An aspartate stands on a helix of the target, near a pair of leucines and a tyrosine, in a site rich in acidic side chains. The target is a Bacteroidota protein containing an Activator of Hsp90 ATPase homologue 1/2-like C-terminal domain, and the binder is a 93-residue minibinder. All structures and binding effects here are inferred by computation, not observed.

Target sequence: MSSEIYVEAQMLIRASIEDVFEAFINPDLTVNFWFTKSTGRLEEGETITWEWEMYDARSEVKVLQIVPNSLIKTEWGDPSSRVDYEFKKMKEGTLVIIKSYGFSQTGEDLLKIINDNTGGFTTVLDGCKAYLEHGINLNLIKDKFPKK

Starting binder: SFYPKDLTPENLEDLLKNATSEDIRQVAKNVFKDPQRVRIYVGALFILYQKGLVTVDAYYDFILRLRDASEDPEIRYSLDGLLEFLEERIAKQ

Computed backbone of the complex, before any changes:
């Protein structure tokens, strides 16, 4: 019943669509703004594992579809849900749109995941922008929930 | 750090533009034999390529040498993917 409810975050990143797409496909690039470990590149039909070492957290990621320089469809999380990445060429760079949907939660639990994912994916896009445009790792994911 | 003490952004730029095959071989052998340092440098080198500070051919040659020097199977696999990406960019020159 939550299939129509989705979280959306988007950001213009002033870099070529090929480079932006590679930054999300290639974990050697992605670790500069998101997770800290991955077992591999995103390849259609494969399952890989992401880790956020600072949080002692991990998730298996099912790669459901890849359309080069255009679309990545995945399923991950606990409980799992869908996360799609869209890439659109713009005059000044690349618009990246992250859509999260297919939530099994209801009520207050659903509101919590919507809030958490909206903030989380926005932070990922901000980190990607800093990395690709300025060559800077801002440590945004690590600093989002610092240890008490 | 993002740029280790012995490889500054200026040194990396000069290395990729001006280094001989022997210079590149020595850097790969002596600097990039540590898997953790390899991962740090891939991200930095991508930015130099992406900003046009080095040619795609120079970047490709360097990544190929880094891949050949890496013993970590996950790093080799990821570098192979990056090489395929760069091969497509070279083919469109």
């Amino acid at each position: 019943m939550s299939s129509e409810i989705y979280v959306e975050a988007q950001m213009l990143i002033r870099a070529s669509i090929e480079d932006v797409f590679e930054a999300f496909i290639n974990p050697d690039l992605t670790v500069n703004f998101w997770f800290t470990k991955s077992t591999g590149r995103l390849e259609e039909g494969e399952t890989i594992t992401w880790e956020w070492e600072m949080y002692d957290a991990r998730s298996e990621v099912k790669v459901l579809q890849i359309v080069p320089n255009s679309l990545i469809k995945t399923e991950w999380g606990d409980p799992s849900s869908r996360v799609d990445y869209e890439f659109k060429k713009m005059k000044e760079g690349t618009l990246v749109i992250i859509k999260s949907y297919g939530f099994s939660q209801t009520g207050e639990d659903l509101l919590k995941i919507i809030n958490d994912n909206t903030g989380g994916f926005t932070t990922v896009l901000d980190g990607c922008k800093a990395y690709l445009e300025h060559g800077i790792n801002l440590n945004l994911i690590k600093d989002k929930f610092p240890k008490k | 750090s993002f740029y280790p003490k012995d490889l500054t952004p200026e040194n990396l730029e000069d290395l990729l533009k001006n280094a001989t095959s022997e210079d590149i071989r020595q850097v790969a052998k002596n600097v990039f034999k540590d898997p953790q340092r390899v991962r740090i440098y891939v991200g930095a080198l991508f930015i130099l390529y992406q900003k046009g500070l080095v040619t795609v051919d120079a970047y490709y040659d360097f990544i190929l040498r880094l891949r050949d020097a890496s013993e970590d199977p996950e790093i080799r696999y990821s570098l192979d993917g990056l090489l395929e990406f760069l091969e497509e960019r070279i083919a469109k020159q």

Each step alters the best design so far and is judged against it.

## Step 1: V42A+Y49F+Y77M

On binder helix 3, V42 rests against target D28 and Y49 hydrogen-bonds to target D19. On helix 5, Y77 hydrogen-bonds to target E43. Is V42A+Y49F+Y77M predicted to out-bind the starting design?

No, it falls short, and its placement on the target is uncertain. Losing both tyrosine hydroxyls and shrinking the valine could each cost something, but their effects cannot be separated.

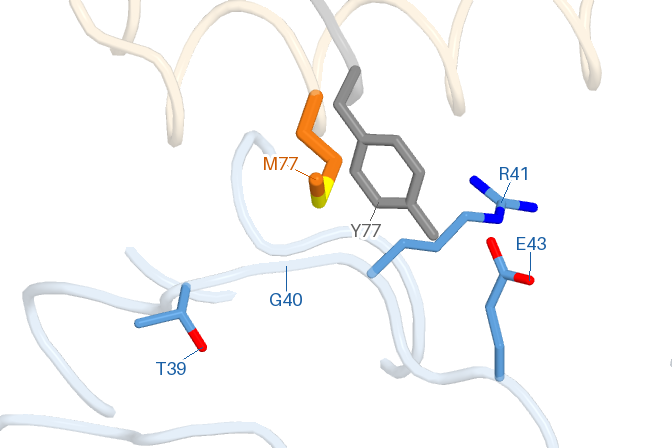
Y77M near target R41 and E43, with the old side chain gray, the new one orange and target residues blue. Only one of the repeated predictions is pictured each time, with dashes for its possible hydrogen bonds; the text goes by what most predictions agree on, which may be fewer bonds.

## Step 2: F85M

F85, on binder helix 5, lies against target E18 and E22. Should F85M be considered a predicted gain-of-binding variant?

No, it loses binding in the model, and no reliable arrangement emerges. A flat ring may cover the carbon stems of these glutamates better than a flexible methionine does.

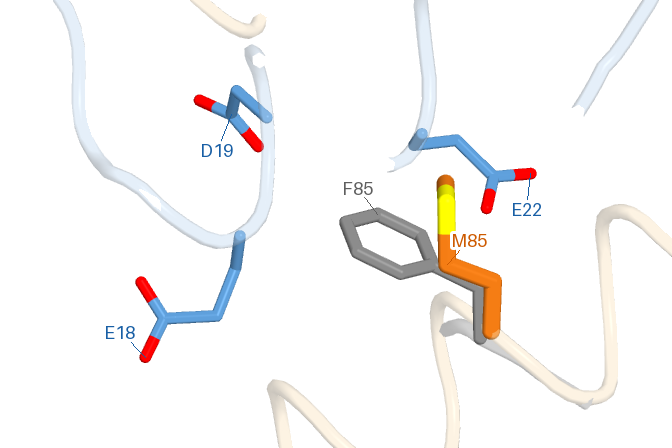
F85M, laid onto the earlier design's pose, with target E18, D19 and E22.

## Step 3: F46Y

F46, on binder helix 3, nestles among target D19, L29 and L132. May I ask whether F46Y is bad news for predicted binding?

Yes, it's bad news, and the variant cannot be placed with confidence. This partly hydrophobic spot may lack room or a partner for the added hydroxyl.

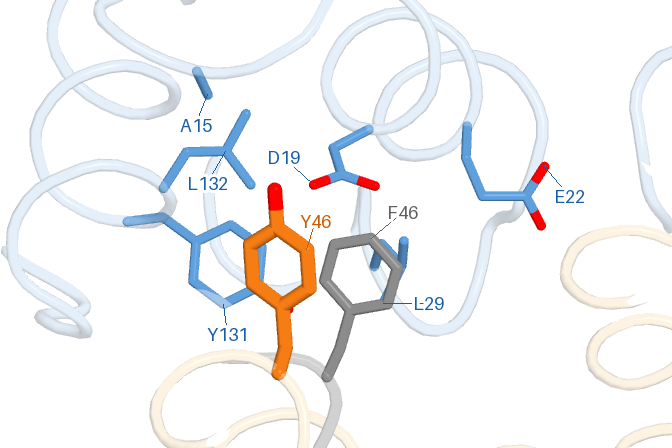
F46Y, overlaid on the earlier design's pose, with target D19, L29, Y131 and L132.

## Step 4: R39K

R39, on binder helix 3, forms a salt bridge with target D28. Any computed binding penalty from R39K?

Yes, a penalty, with the binding geometry left in doubt. Lysine keeps the charge, so arginine's reach or its broad hydrogen-bonding tip probably matters.

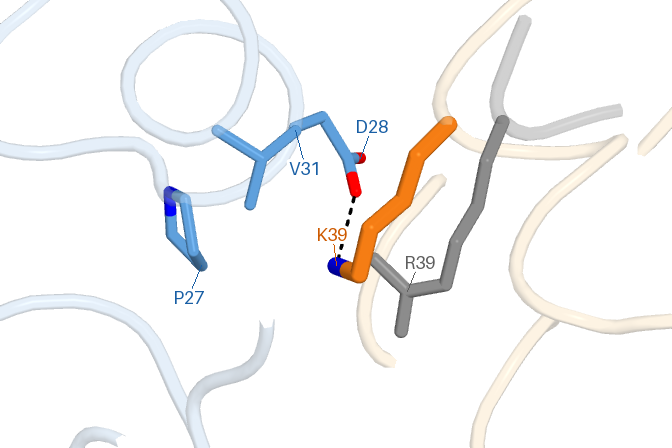
R39K beside target P27, D28 and V31.

## Step 5: L82S

L82, on binder helix 5, only grazes target E22, N26 and R41. Does L82S reduce the binder's predicted affinity?

No, affinity seems steady, and the starting design stays. S82 hydrogen-bonds to target N26 and binder R39 gains a hydrogen bond to the backbone of target S38, while binder Y49 loses its bond to target D19. The gains and loss may roughly cancel.

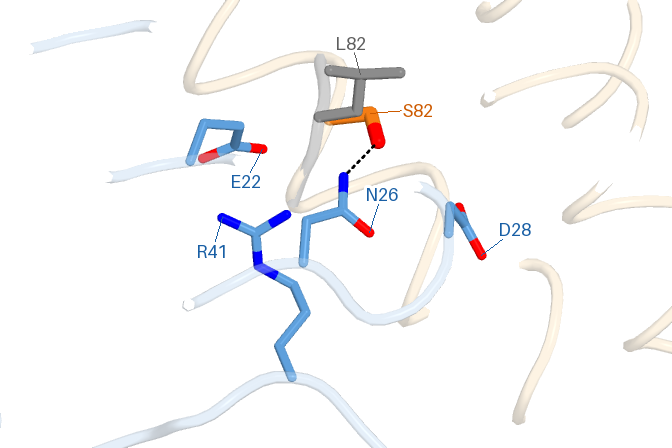
L82S among target E22, N26, D28 and R41.

## Step 6: I47V+K51R+F85L

Binder I47 sits against target Y131, L132 and G135, and K51, also on helix 3, hydrogen-bonds to the backbone of target E133. Binder F85 covers target E18 and E22. Can I47V+K51R+F85L out-bind the starting design in the model?

No, it falls short, without a dependable pose. Losing the ring at 85 echoes step 2, though either of the other replacements could also be responsible.

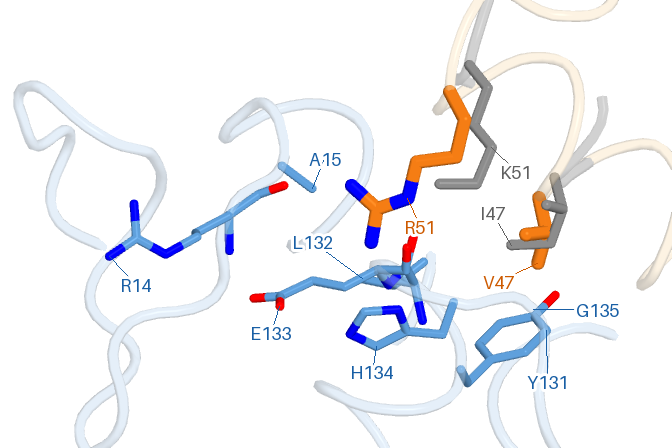
I47V and K51R, laid onto the earlier design's pose, near target Y131, L132, E133 and G135.

## Step 7: F46M+Y49H+Y77Q

Binder F46 contacts target D19, L29 and L132, while binder Y49 and Y77 hydrogen-bond to target D19 and E43, respectively. Should F46M+Y49H+Y77Q count as a computed gain in binding?

No, it loses binding, and how it would dock is unclear. Histidine and glutamine can donate hydrogen bonds but may not reach as tyrosine does, and methionine may fit less snugly. None can be singled out.

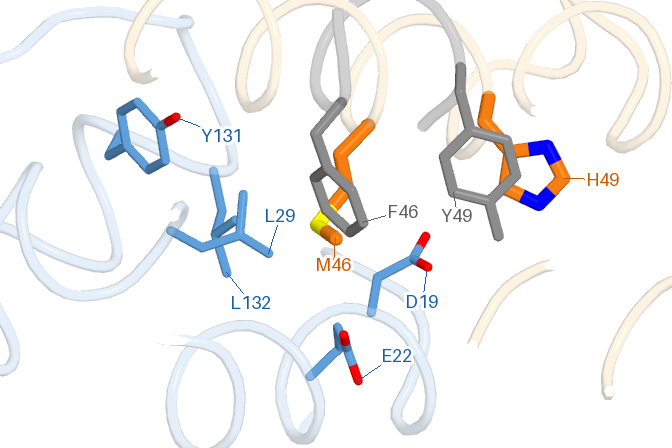
F46M and Y49H near target D19, E22, L29 and L132.

## Step 8: L82M

Binder L82 still just brushes target E22, N26 and R41. Would L82M be bad news for modelled binding?

No, it's good news, and this variant becomes the best design so far. M82 lightly touches target N26, L29 and R41. Its longer, flexible chain may reach toward the hydrophobic L29 as neither leucine nor serine does, though such faint contacts explain little.

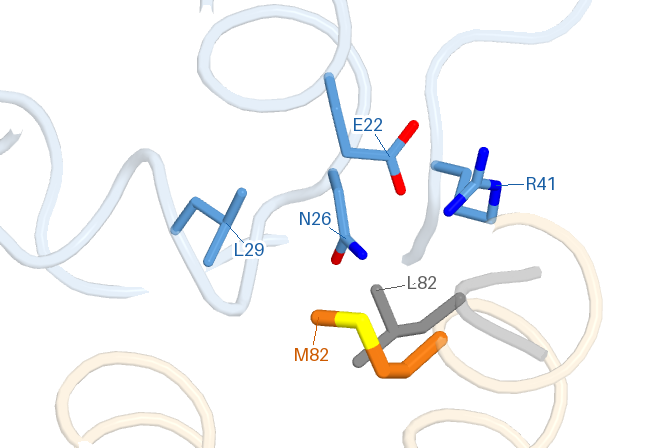
L82M with target E22, N26, L29 and R41.

## Step 9: E88R

E88, on binder helix 5, has no lasting contact with the target. Does E88R carry a predicted binding penalty?

None; it's a bonus, and the replacement is kept. Binder Y49 now also leans against target D19. R88 lies near the like-charged target R41, which should be unfavorable, so the benefit may come from trading negative charge for positive near a largely acidic site.

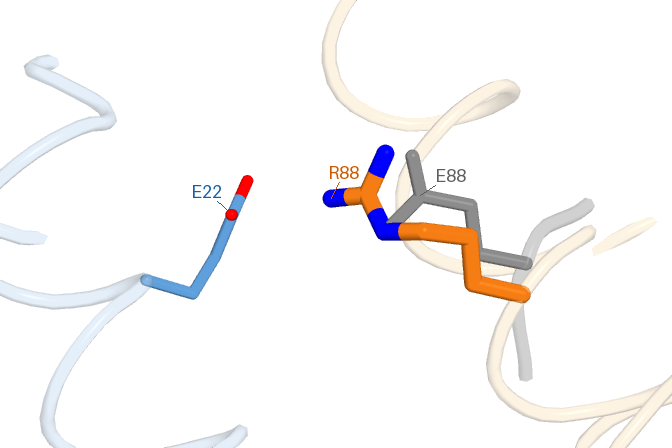
E88R with target E22.

## Step 10: Q50K

Q50, on binder helix 3, hydrogen-bonds to the backbone of target L132. Does Q50K lower the computed affinity?

Yes, affinity seems to decrease. K50 contacts target D19 and L132 and forms a salt bridge with D19. However, binder Y49 loses both its hydrogen bond and its packing with D19, and binder K51 loses its bond to target E133. The lysine may displace more than it contributes.

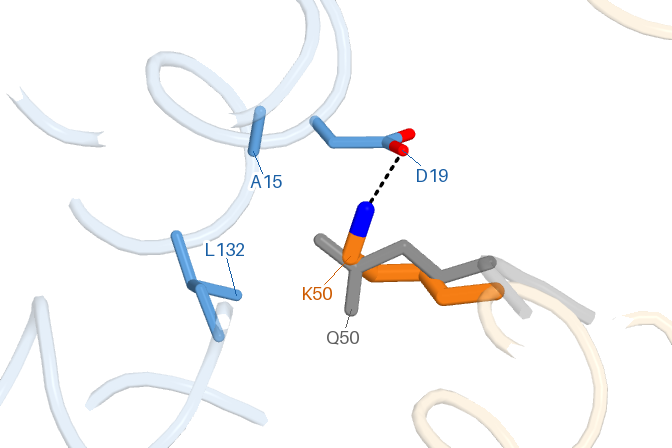
Q50K with target A15, D19 and L132.

## Step 11: Q50V

Binder Q50 retains its hydrogen bond to the backbone of target L132. Is Q50V expected to out-bind the best design so far?

Yes, it is, and it carries forward. V50 rests against target D19, and binder R89 gains a salt bridge to that aspartate. Unlike lysine, compact valine seems to fit without disturbing its neighbors, making the glutamine's hydrogen bond dispensable.

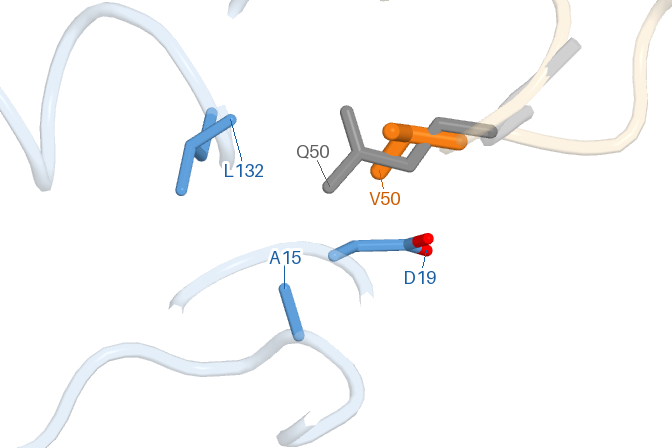
Q50V beside target A15, D19 and L132.

## Step 12: F46A+K92R

Binder F46 lies among target D19, L29 and L132, and K92, on binder helix 5, forms a salt bridge with target E18. Is F46A+K92R a gain-of-binding variant by prediction?

No, it loses binding by a wide margin, and its position on the target is unresolved. A gap left by the missing ring is the likelier cause, given step 3, but K92R is never tested alone.

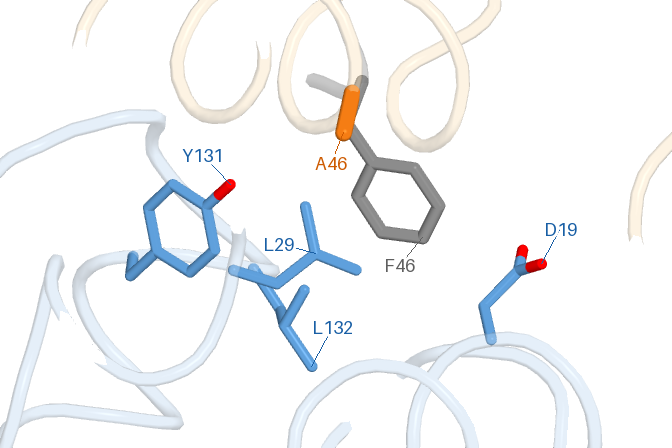
F46A, overlaid on the earlier design's pose, with target D19, L29, Y131 and L132.

## Step 13: I40K+L48V+D61N

Binder I40 and L48, on helix 3, and D61, on helix 4, make no regular contact with the target. Might I ask whether I40K+L48V+D61N spells bad news for predicted binding?

No, it's good news, and all three are kept. The new residues also stay clear of the target, and binder K51 loses its bond to target E133, so contacts do not explain the gain. A more positive net charge or altered internal packing might.

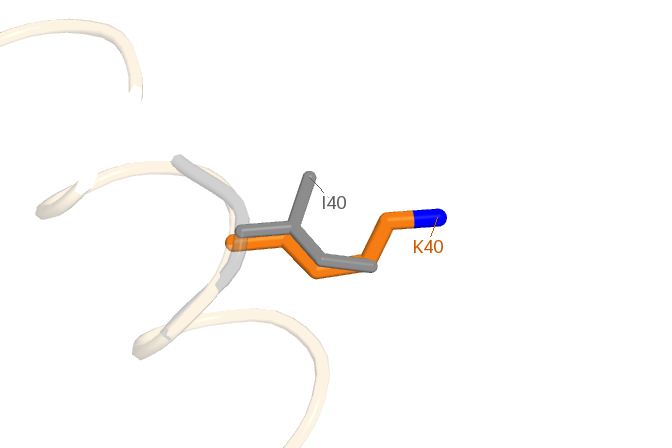
I40K, with no target residue near enough to draw.

## Step 14: I47R

I47, on binder helix 3, presses against target Y131, L132 and G135. Any modelled binding penalty from I47R?

Yes, a large one. R47 keeps only the contact with G135, and binder V42 comes away from target D28. A long, charged side chain apparently cannot replace isoleucine on this hydrophobic patch, however acidic the wider site.

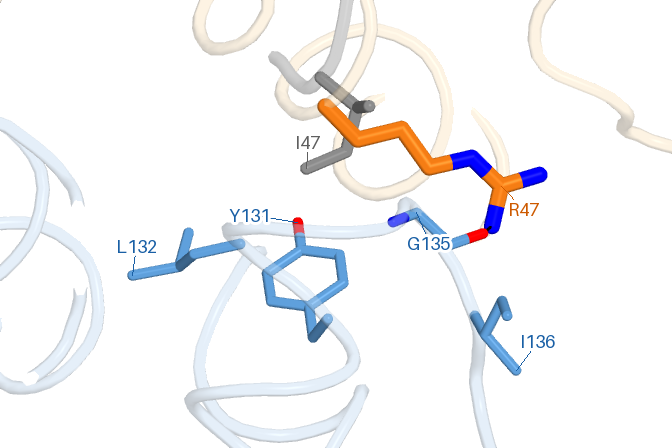
I47R with target Y131, L132, G135 and I136.

## Step 15: L45T+S70A

Neither L45, on binder helix 3, nor S70, in a binder loop, consistently touches the target. Does L45T+S70A reduce the expected affinity?

No, affinity seems to increase, and both are kept. Neither new residue engages the target, but binder R39 now also lies against target P27. A subtle shift within the binder is possible, though neither replacement can be credited alone.

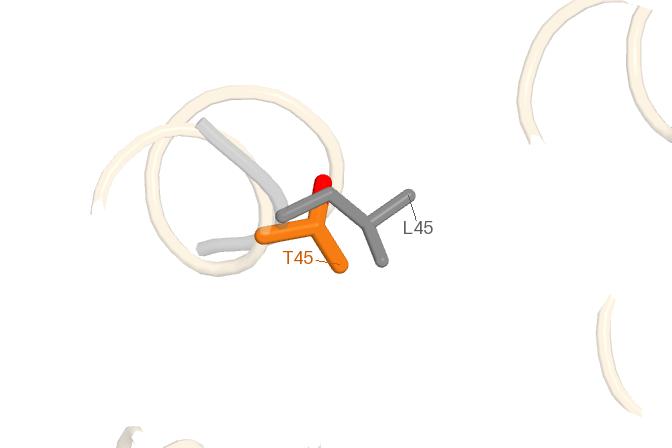
L45T, with no target residue close enough to show.

## What the target wants

The best design overall combines I40K+L45T+L48V+Q50V+D61N+S70A+L82M+E88R. It is predicted to bind far better than the start, with a confidently modelled interface in which binder K51 again bonds to target E133.

Final binder: SFYPKDLTPENLEDLLKNATSEDIRQVAKNVFKDPQRVRKYVGATFIVYVKGLVTVDAYYNFILRLRDAAEDPEIRYSLDGMLEFLERRIAKQ

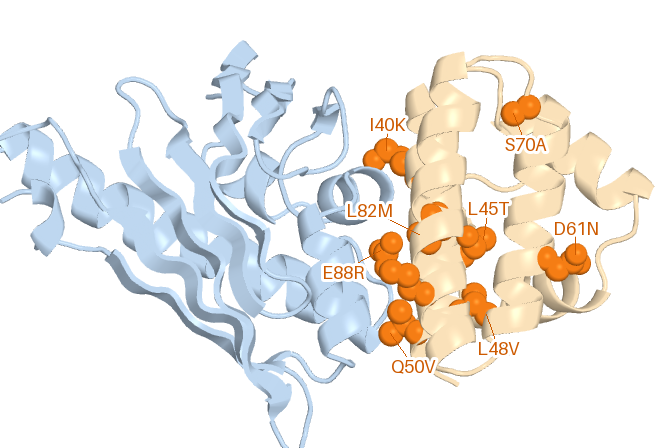
The final complex, with the target pale blue, the binder pale orange and side chains that differ from the start as orange spheres.

The predictions favor an interface carried by binder helices 3 and 5. They call for phenylalanine at 46 and isoleucine at 47 over the target's L29, Y131 and L132, with binder G43 hydrogen-bonding through its backbone to Y131. They also favor phenylalanine at 85 across target E18 and E22, a compact valine at 50 beside target D19, and methionine at 82 toward target L29.

Around this core, the model favors arginine at 39 for target D28, and arginine over glutamate at 88. Binder Y49 and R89 engage target D19, although neither is tested alone. Some replacements away from the interface also help, for unclear reasons.

The predictions argue against a hydroxyl at 46, methionine at 85, lysine at 39 or 50, and arginine at 47. Positive charge appears useful only where it leaves hydrophobic packing and neighboring hydrogen bonds to the target's aspartates intact.